# Minibinder mutations against a DUF5071 domain-containing protein

Target, a DUF5071 domain-containing protein from Bacillaceae: MVQLLDDYLPRHKHDFERVTKLNNLDRGELLPLLPSLMEWMQDINWPIAREVAQLLLTYPEDIIHLIKIVLTTNDEPWKYWCLEYLVKTMPEELRAEFKEDLIRIAEKPTVGEKDEDLDELAKEIVNTLE

Starting binder, 81 residues: MKIEELSEKEKKKVIRFLRWDLLMLGKEAQWFLERGATEEMIEEAKSEFDVAEKKLKELGQNADEYRKKFDEYMKRVEEQR

Co-folded model of the target and the binder:
């Protein structure tokens, strides 16, 4: 079953057909695909990326852990777009789940995070919690 | 607005996104190798890289490492075809 659901995953940046089919899946069918769908947040300018972002936000509680995993990587664009297009759009109670992660980035950024202004973005989001 | 009319803050932001465009085209080329790609997809990626590279160089930035990585993946993609 999981392997058949993998056929729903977008194959390229213009694969709107598969994104449309993903919108028809129920939660149980979509949940196992969410980790792979997170990969499309690496570049918000990819044609399907904003539609994938909306799909990911259908179940925002279910992507909190996935976003935290992204924040542990050295992939600054992926982090930036996840913060900007996913975390920033969540209700306050869900944004608050990232408070420790955001404070770390804001106050103790890695060199890459500082160079790409992730510390400034993290501060912006923390300020919405106050 | 022309590049030379941008503030230093705006230039920094444009440079960042251009660097990210080049980086992501390298990742896309890697995905072509892993997942396959049509001729149209390959030509689009090459064109997008050339455009972003030119803009980045016009801002005085070095793009050689991005070009090297992109070209390495694209050579492998073309060898599979």
């Amino acid at each position: 079953m999981v392997q058949l659901l993998d056929d729903y995953l977008p194959r390229h940046k213009h694969d709107f057909e598969r994104v449309t089919k993903l919108n028809n899946l129920d939660r149980g069918e979509l949940l196992p695909l969410l980790p792979s769908l997170m990969e499309w947040m690496q570049d918000i300018n990819w044609p399907i990326a904003r539609e994938v972002a909306q799909l990911l936000l259908t179940y925002p509680e279910d992507i909190i852990h996935l976003i935290k995993i992204v924040l542990t990587t050295n992939d600054e664009p992926w982090k930036y777009w996840c913060l900007e297009y996913l975390v920033k759009t969540m209700p306050e109670e869900l944004r608050a789940e990232f408070k420790e992660d955001l404070i770390r980035i804001a106050e103790k950024p890695t060199v890459g995070e500082k160079d790409e202004d992730l510390d400034e973005l993290a501060k912006e989001i923390v300020n919405t919690l106050e | 607005m022309k590049i030379e009319e941008l503030s230093e803050k705006e230039k920094k932001k444009v440079i960042r996104f251009l660097r990210w465009d080049l980086l992501m085209l390298g990742k896309e080329a890697q995905w072509f190798l892993e997942r396959g790609a049509t001729e149209e997809m390959i030509e689009e990626a090459k064109s997008e890289f050339d455009v972003a590279e030119k803009k980045l160089k016009e801002l005085g930035q070095n793009a050689d490492e991005y070009r090297k990585k992109f070209d390495e993946y694209m050579k492998r993609v073309e060898e599979q075809r």

The target site includes an acidic stretch (D115, E116, D117), a nonpolar patch (P77, Y80, W81), two more tryptophans (W40, W46) near E39, Q42, D43 and D75, and a loop bearing H12, K13 and H14. The binder's first helix makes most of the contacts, while its second meets that loop.

All structures and changes in binding described here are computed, with no measurement to confirm them. Each variant is built on and compared with the template, the best design so far.

## K12R, W20F, M24G, W31M

This variant is predicted to strengthen binding. Binder R12 keeps the salt bridge to target D117 and adds a hydrogen bond to the D115 backbone. F20 covers the same patch as tryptophan, without its hydrogen bond to E116. G24 gives up most of methionine's packing, and M31 retains target W40 and W46 but leaves E39.

Binder L23 now reaches target P77, and K27 reaches W46. Smaller side chains may let the helix settle closer, though no single mutation can be credited. This variant becomes the template.

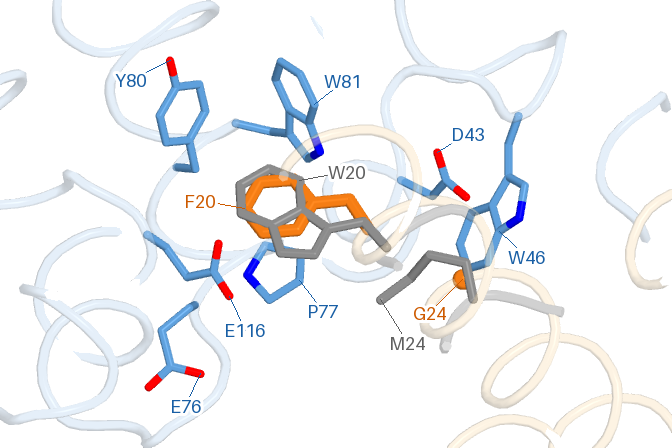
W20F and M24G near target W46, P77, Y80 and W81, with old side chains gray, new ones orange and target residues blue. The close-ups each come from a single predicted structure, whose polar contacts are dashed; some don't hold up in repeat predictions, and the text doesn't count them.

## F17L, R19W, E28F, E48Q

Predicted affinity decreases sharply. In the template, binder F17 lies against target Y80 and W81, R19 pairs with E116, and E28 and E48 both pair with K13. The variant has no reliable docked model, plausibly because it sheds three salt bridges and an aromatic contact.

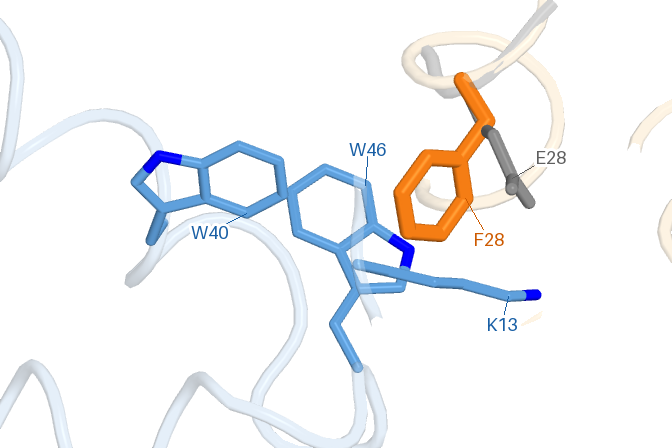
E28F, overlaid on the template's pose, with target K13, W40 and W46.

## E28D, M31Y

The pair is expected to reduce affinity greatly. Binder D28 preserves the salt bridge to target K13 and adds contact with W46, but Y31 loses methionine's hold on W40 and W46. Binder F17 also leaves Y80, and L23 leaves P77. A poorly fitting tyrosine or the shorter acid may shift the helix.

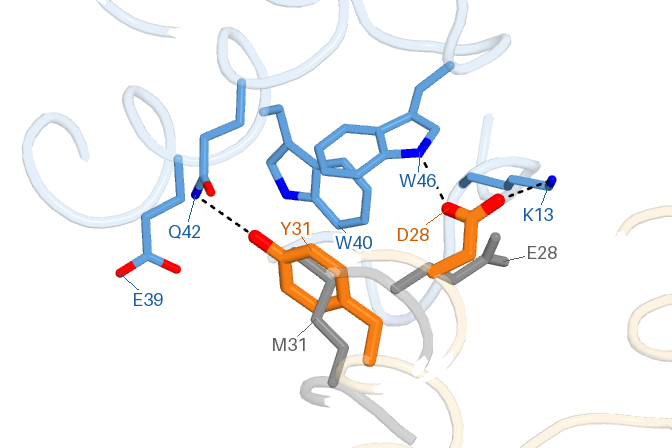
E28D and M31Y beside target K13, W40 and W46.

## M41Y, E48Q

Predicted affinity is essentially unchanged, and the template stays. Binder Y41 extends its packing from target H12 to H14. Q48 replaces the salt bridge to target K13 with a hydrogen bond, while binder E44 forms a new one to that lysine, perhaps compensating.

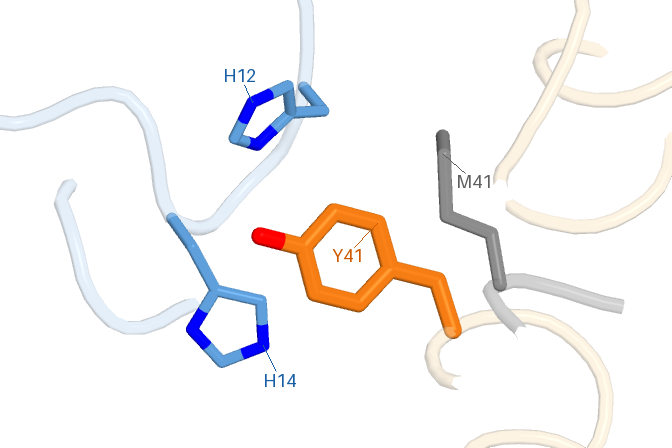
M41Y next to target H12 and H14.

## F20M, D21E, K27A, E48Q

This is a far poorer predicted binder, and its placement is uncertain. The mutations remove the ring at binder position 20 and the lysine that pairs with target D75 and rests on Q42 and W46. They also lengthen an acid already close to target D43. E48Q, tolerated alongside M41Y, seems the least likely cause.

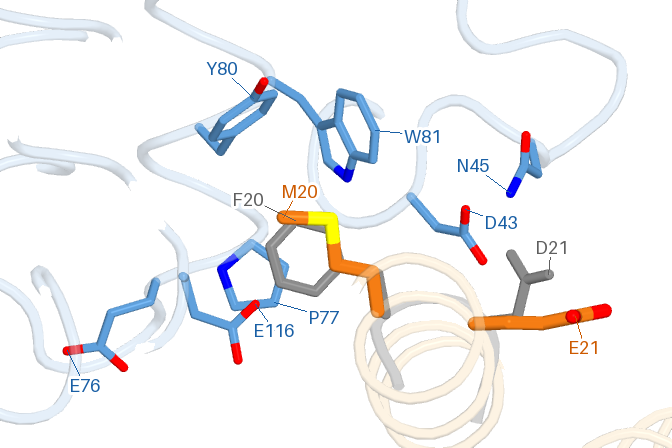
F20M and D21E among target D43, N45, P77, Y80 and W81.

## R19W, F20L, E44Q, E48G

These mutations are predicted to weaken binding severely. Binder R19 and E48 can no longer form salt bridges to target E116 and K13, leucine offers the nonpolar patch less surface than phenylalanine, and the partner of H14 loses its charge. With no dependable pose, these explanations remain inferences.

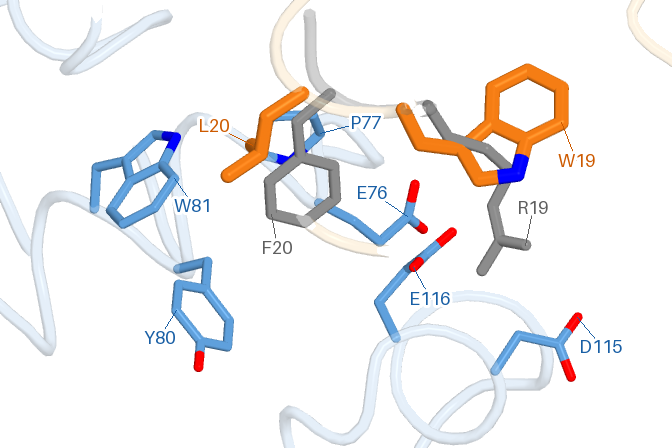
F20L and R19W, overlaid on the template's pose, with target P77, Y80, W81 and E116.

## R19N, E44Q

The variant is markedly inferior by the score. Binder Q44 still hydrogen-bonds to target H14, whereas the short, neutral N19 loses the salt bridge to E116. Binder R16 stops packing on E116 and F17 on Y80, although D21 gains packing on N45. The pattern points toward R19 as an anchor, without excluding a cost from E44Q.

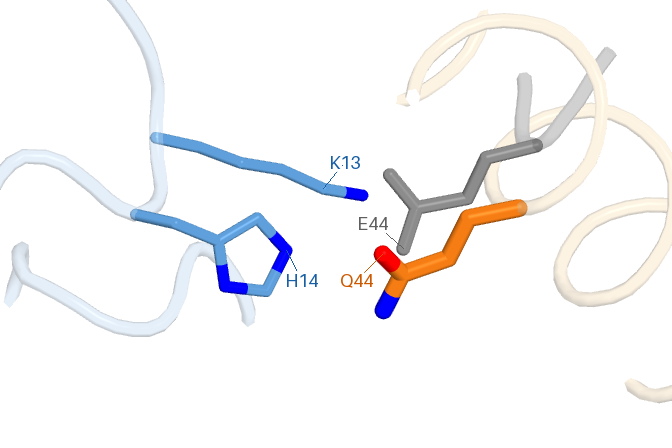
E44Q beside target K13 and H14.

## R12Y, R16M

Predicted affinity decreases steeply. Both binder arginines form salt bridges to target D117 in the template, and they donate hydrogen bonds to the D115 backbone and Y80, respectively. Neither replacement offers the acidic stretch a positive charge, which may explain why no convincing complex emerges.

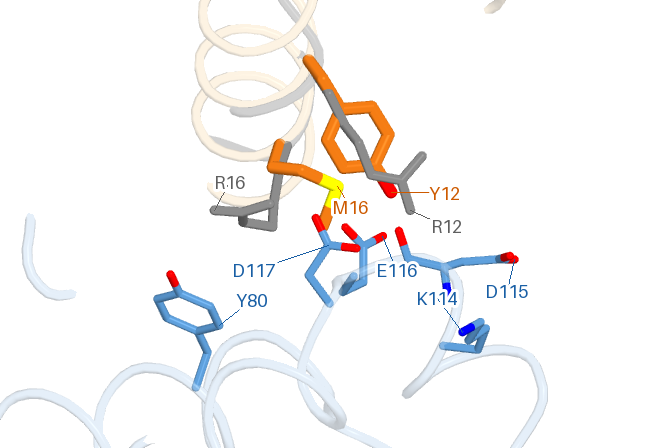
R16M and R12Y, overlaid on the template's pose, with target Y80, D115, E116 and D117.

## R16L, M31K, R35Q, E44K

This set is expected to reduce affinity substantially, and its binding mode is unresolved. Binder L16 and Q35 cannot keep the salt bridges to target D117 and E39. Judging from the template, K31 brings a charge against W40 and W46, and K44 puts one near H14 and K13. Any of these could contribute.

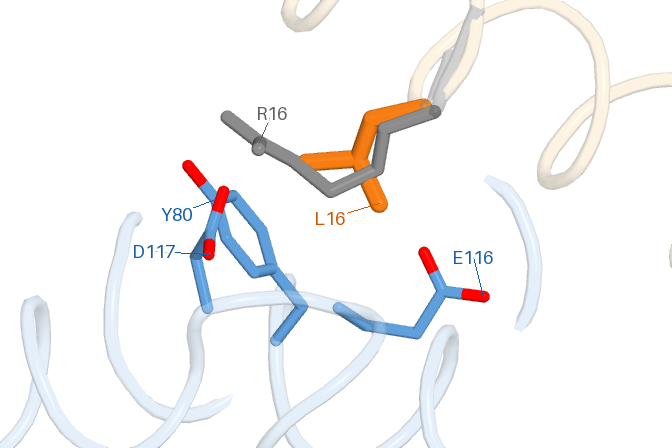
R16L, overlaid on the template's pose, with target Y80, E116 and D117.

## F20N, G24V, M41A, E44I

The result is a much poorer predicted binder, with no trustworthy pose. Binder N20 offers a small polar group to a largely nonpolar patch, and V24 adds branched bulk near target D43 and W46. A41 and I44 probably forfeit the packing on target H12 and the hydrogen bond to H14.

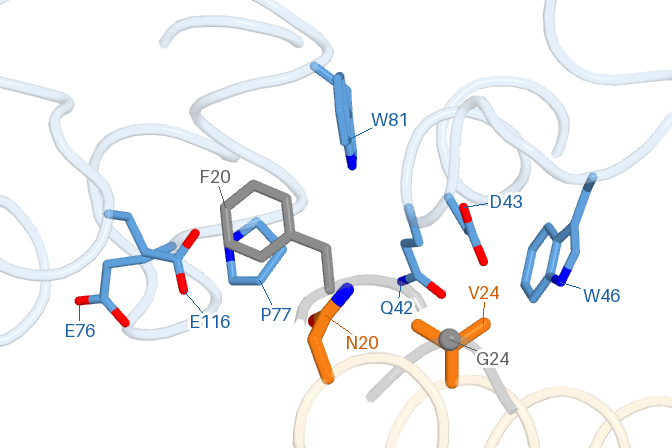
F20N and G24V among target D43, W46, P77 and W81.

## R19A, D21I, E28D, E44K

Together these are predicted to weaken binding greatly. Binder A19 cannot pair with target E116, and I21 cannot replace aspartate's hydrogen bond to N45. Near target K13, one binder acid shortens and another becomes positive. The docking is too uncertain to show which matters most.

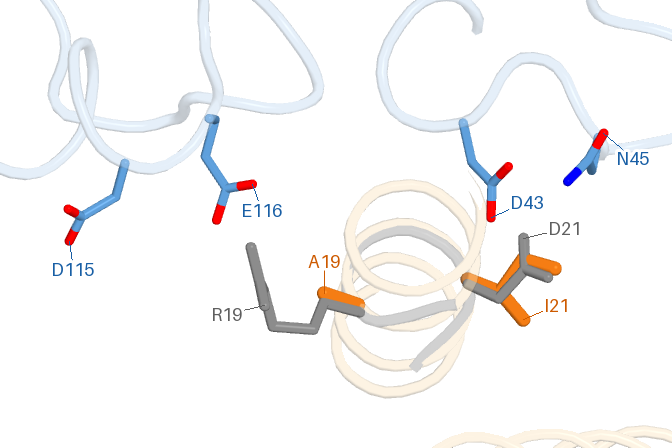
D21I and R19A, overlaid on the template's pose, with target D43, N45 and E116.

## R12K, F20W, G24M, V51E

Predicted affinity decreases. Three mutations restore starting residues, and E51, like the valine before it, stays clear of the target. Binder W20 regains its hydrogen bond to target E116, and M24 packs on Q42, D43 and P77. However, K12 loses the D115 backbone bond, and binder F17, L23 and K27 part from Y80, P77 and W46, respectively. This fits the idea that bulk in mid-helix holds neighboring residues away.

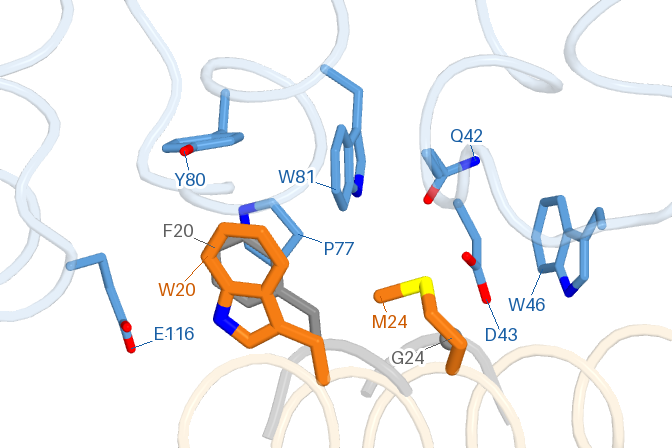
F20W and G24M near target Q42, D43, P77, Y80 and W81.

## R12K, R16K, D21G, G26N

The variant is about level by the score, so the template is retained. Binder K12 loses its target contacts, but K16 preserves the bonds to target Y80 and D117 and adds one to the E116 backbone. G21 gives up the N45 hydrogen bond while removing a like charge near D43, possibly an even trade. N26 makes no lasting contact, and binder M31 gains packing on target E39.

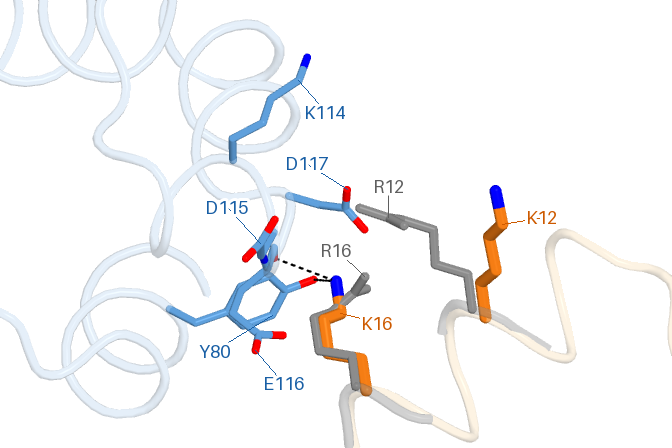
R16K and R12K beside target Y80, D115, E116 and D117.

## F17V, F20N, L23T, E44H

A large reduction in affinity is expected. Binder F17, F20 and L23 together cover target P77, Y80 and W81, and all three become smaller, two of them also polar. H44 alters the partner of target H14. The model settles on no clear pose, consistent with losing the hydrophobic center of the interface.

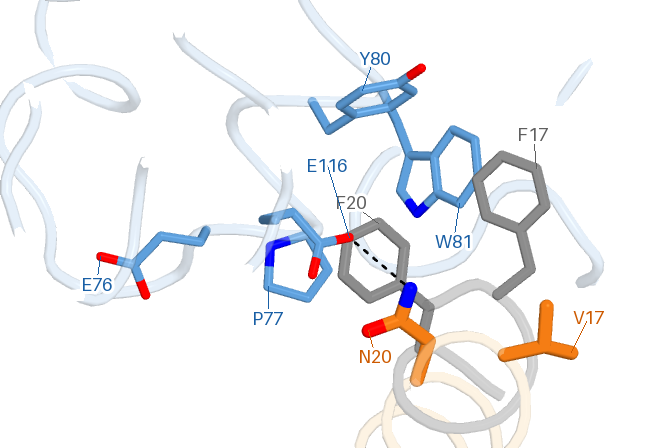
F20N and F17V near target P77, Y80 and W81.

## R16Y, E28R

This pair is predicted to weaken binding drastically. Binder Y16 cannot form the salt bridge to target D117, and R28 would face K13 with a like charge. Both are plausible causes, but the complex is too uncertain to separate them.

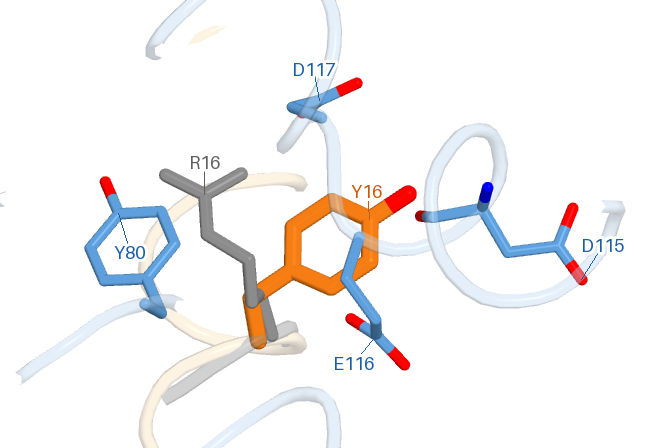
R16Y, overlaid on the template's pose, with target Y80, E116 and D117.

## L23H, R81Q

Predicted affinity increases. Binder H23 keeps leucine's packing on target P77 and adds a hydrogen bond to D75, while binder M31 gains contact with E39. Position 81 is away from the interface with either residue. Histidine, a ring with polar atoms, is therefore the likelier contributor, though it is not tested alone. This variant becomes the template.

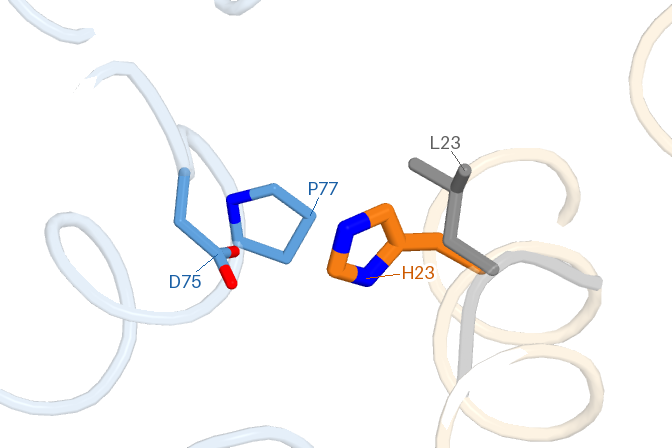
L23H beside target D75 and P77.

## The final design and what the target favors

The best design carries K12R, W20F, L23H, M24G, W31M and R81Q. It is a better predicted binder than the start, with a confidently modelled interface.

Final sequence: MKIEELSEKEKRKVIRFLRFDLHGLGKEAQMFLERGATEEMIEEAKSEFDVAEKKLKELGQNADEYRKKFDEYMKRVEEQQ

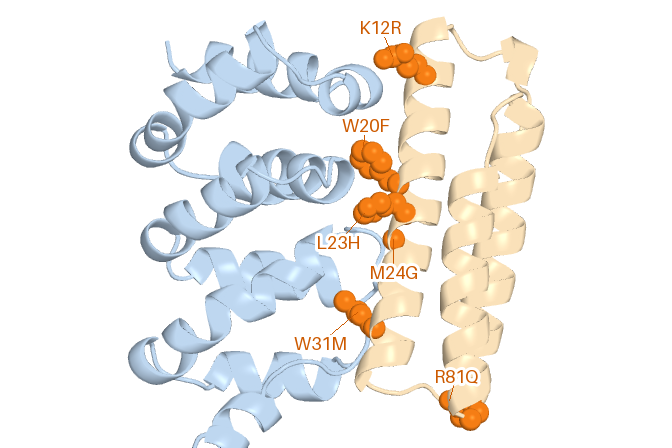
The final complex, with the target pale blue, the binder pale orange and side chains differing from the start as orange spheres.

The predictions favor positive side chains at binder positions 16 and 19, facing target D117 and E116. Lysine appears acceptable at 16, and R12 adds contacts but seems less essential. They also favor phenylalanines at 17 and 20 over the P77, Y80 and W81 patch, glycine at 24, and a residue at 23 that both packs on P77 and hydrogen-bonds to D75.

Further along, the favored pattern has binder K27 pairing with target D75, M31 against W40 and W46, R35 facing E39, and E28 and E44 meeting K13 and H14. Positions 21, 41 and 48 show some latitude.

The predictions argue against neutralizing 16 or 19, losing the ring at 20, crowding 24, placing tyrosine or lysine at 31, and bringing positive charge toward target K13. Because every variant combines mutations, these preferences are inferred from patterns across the variants.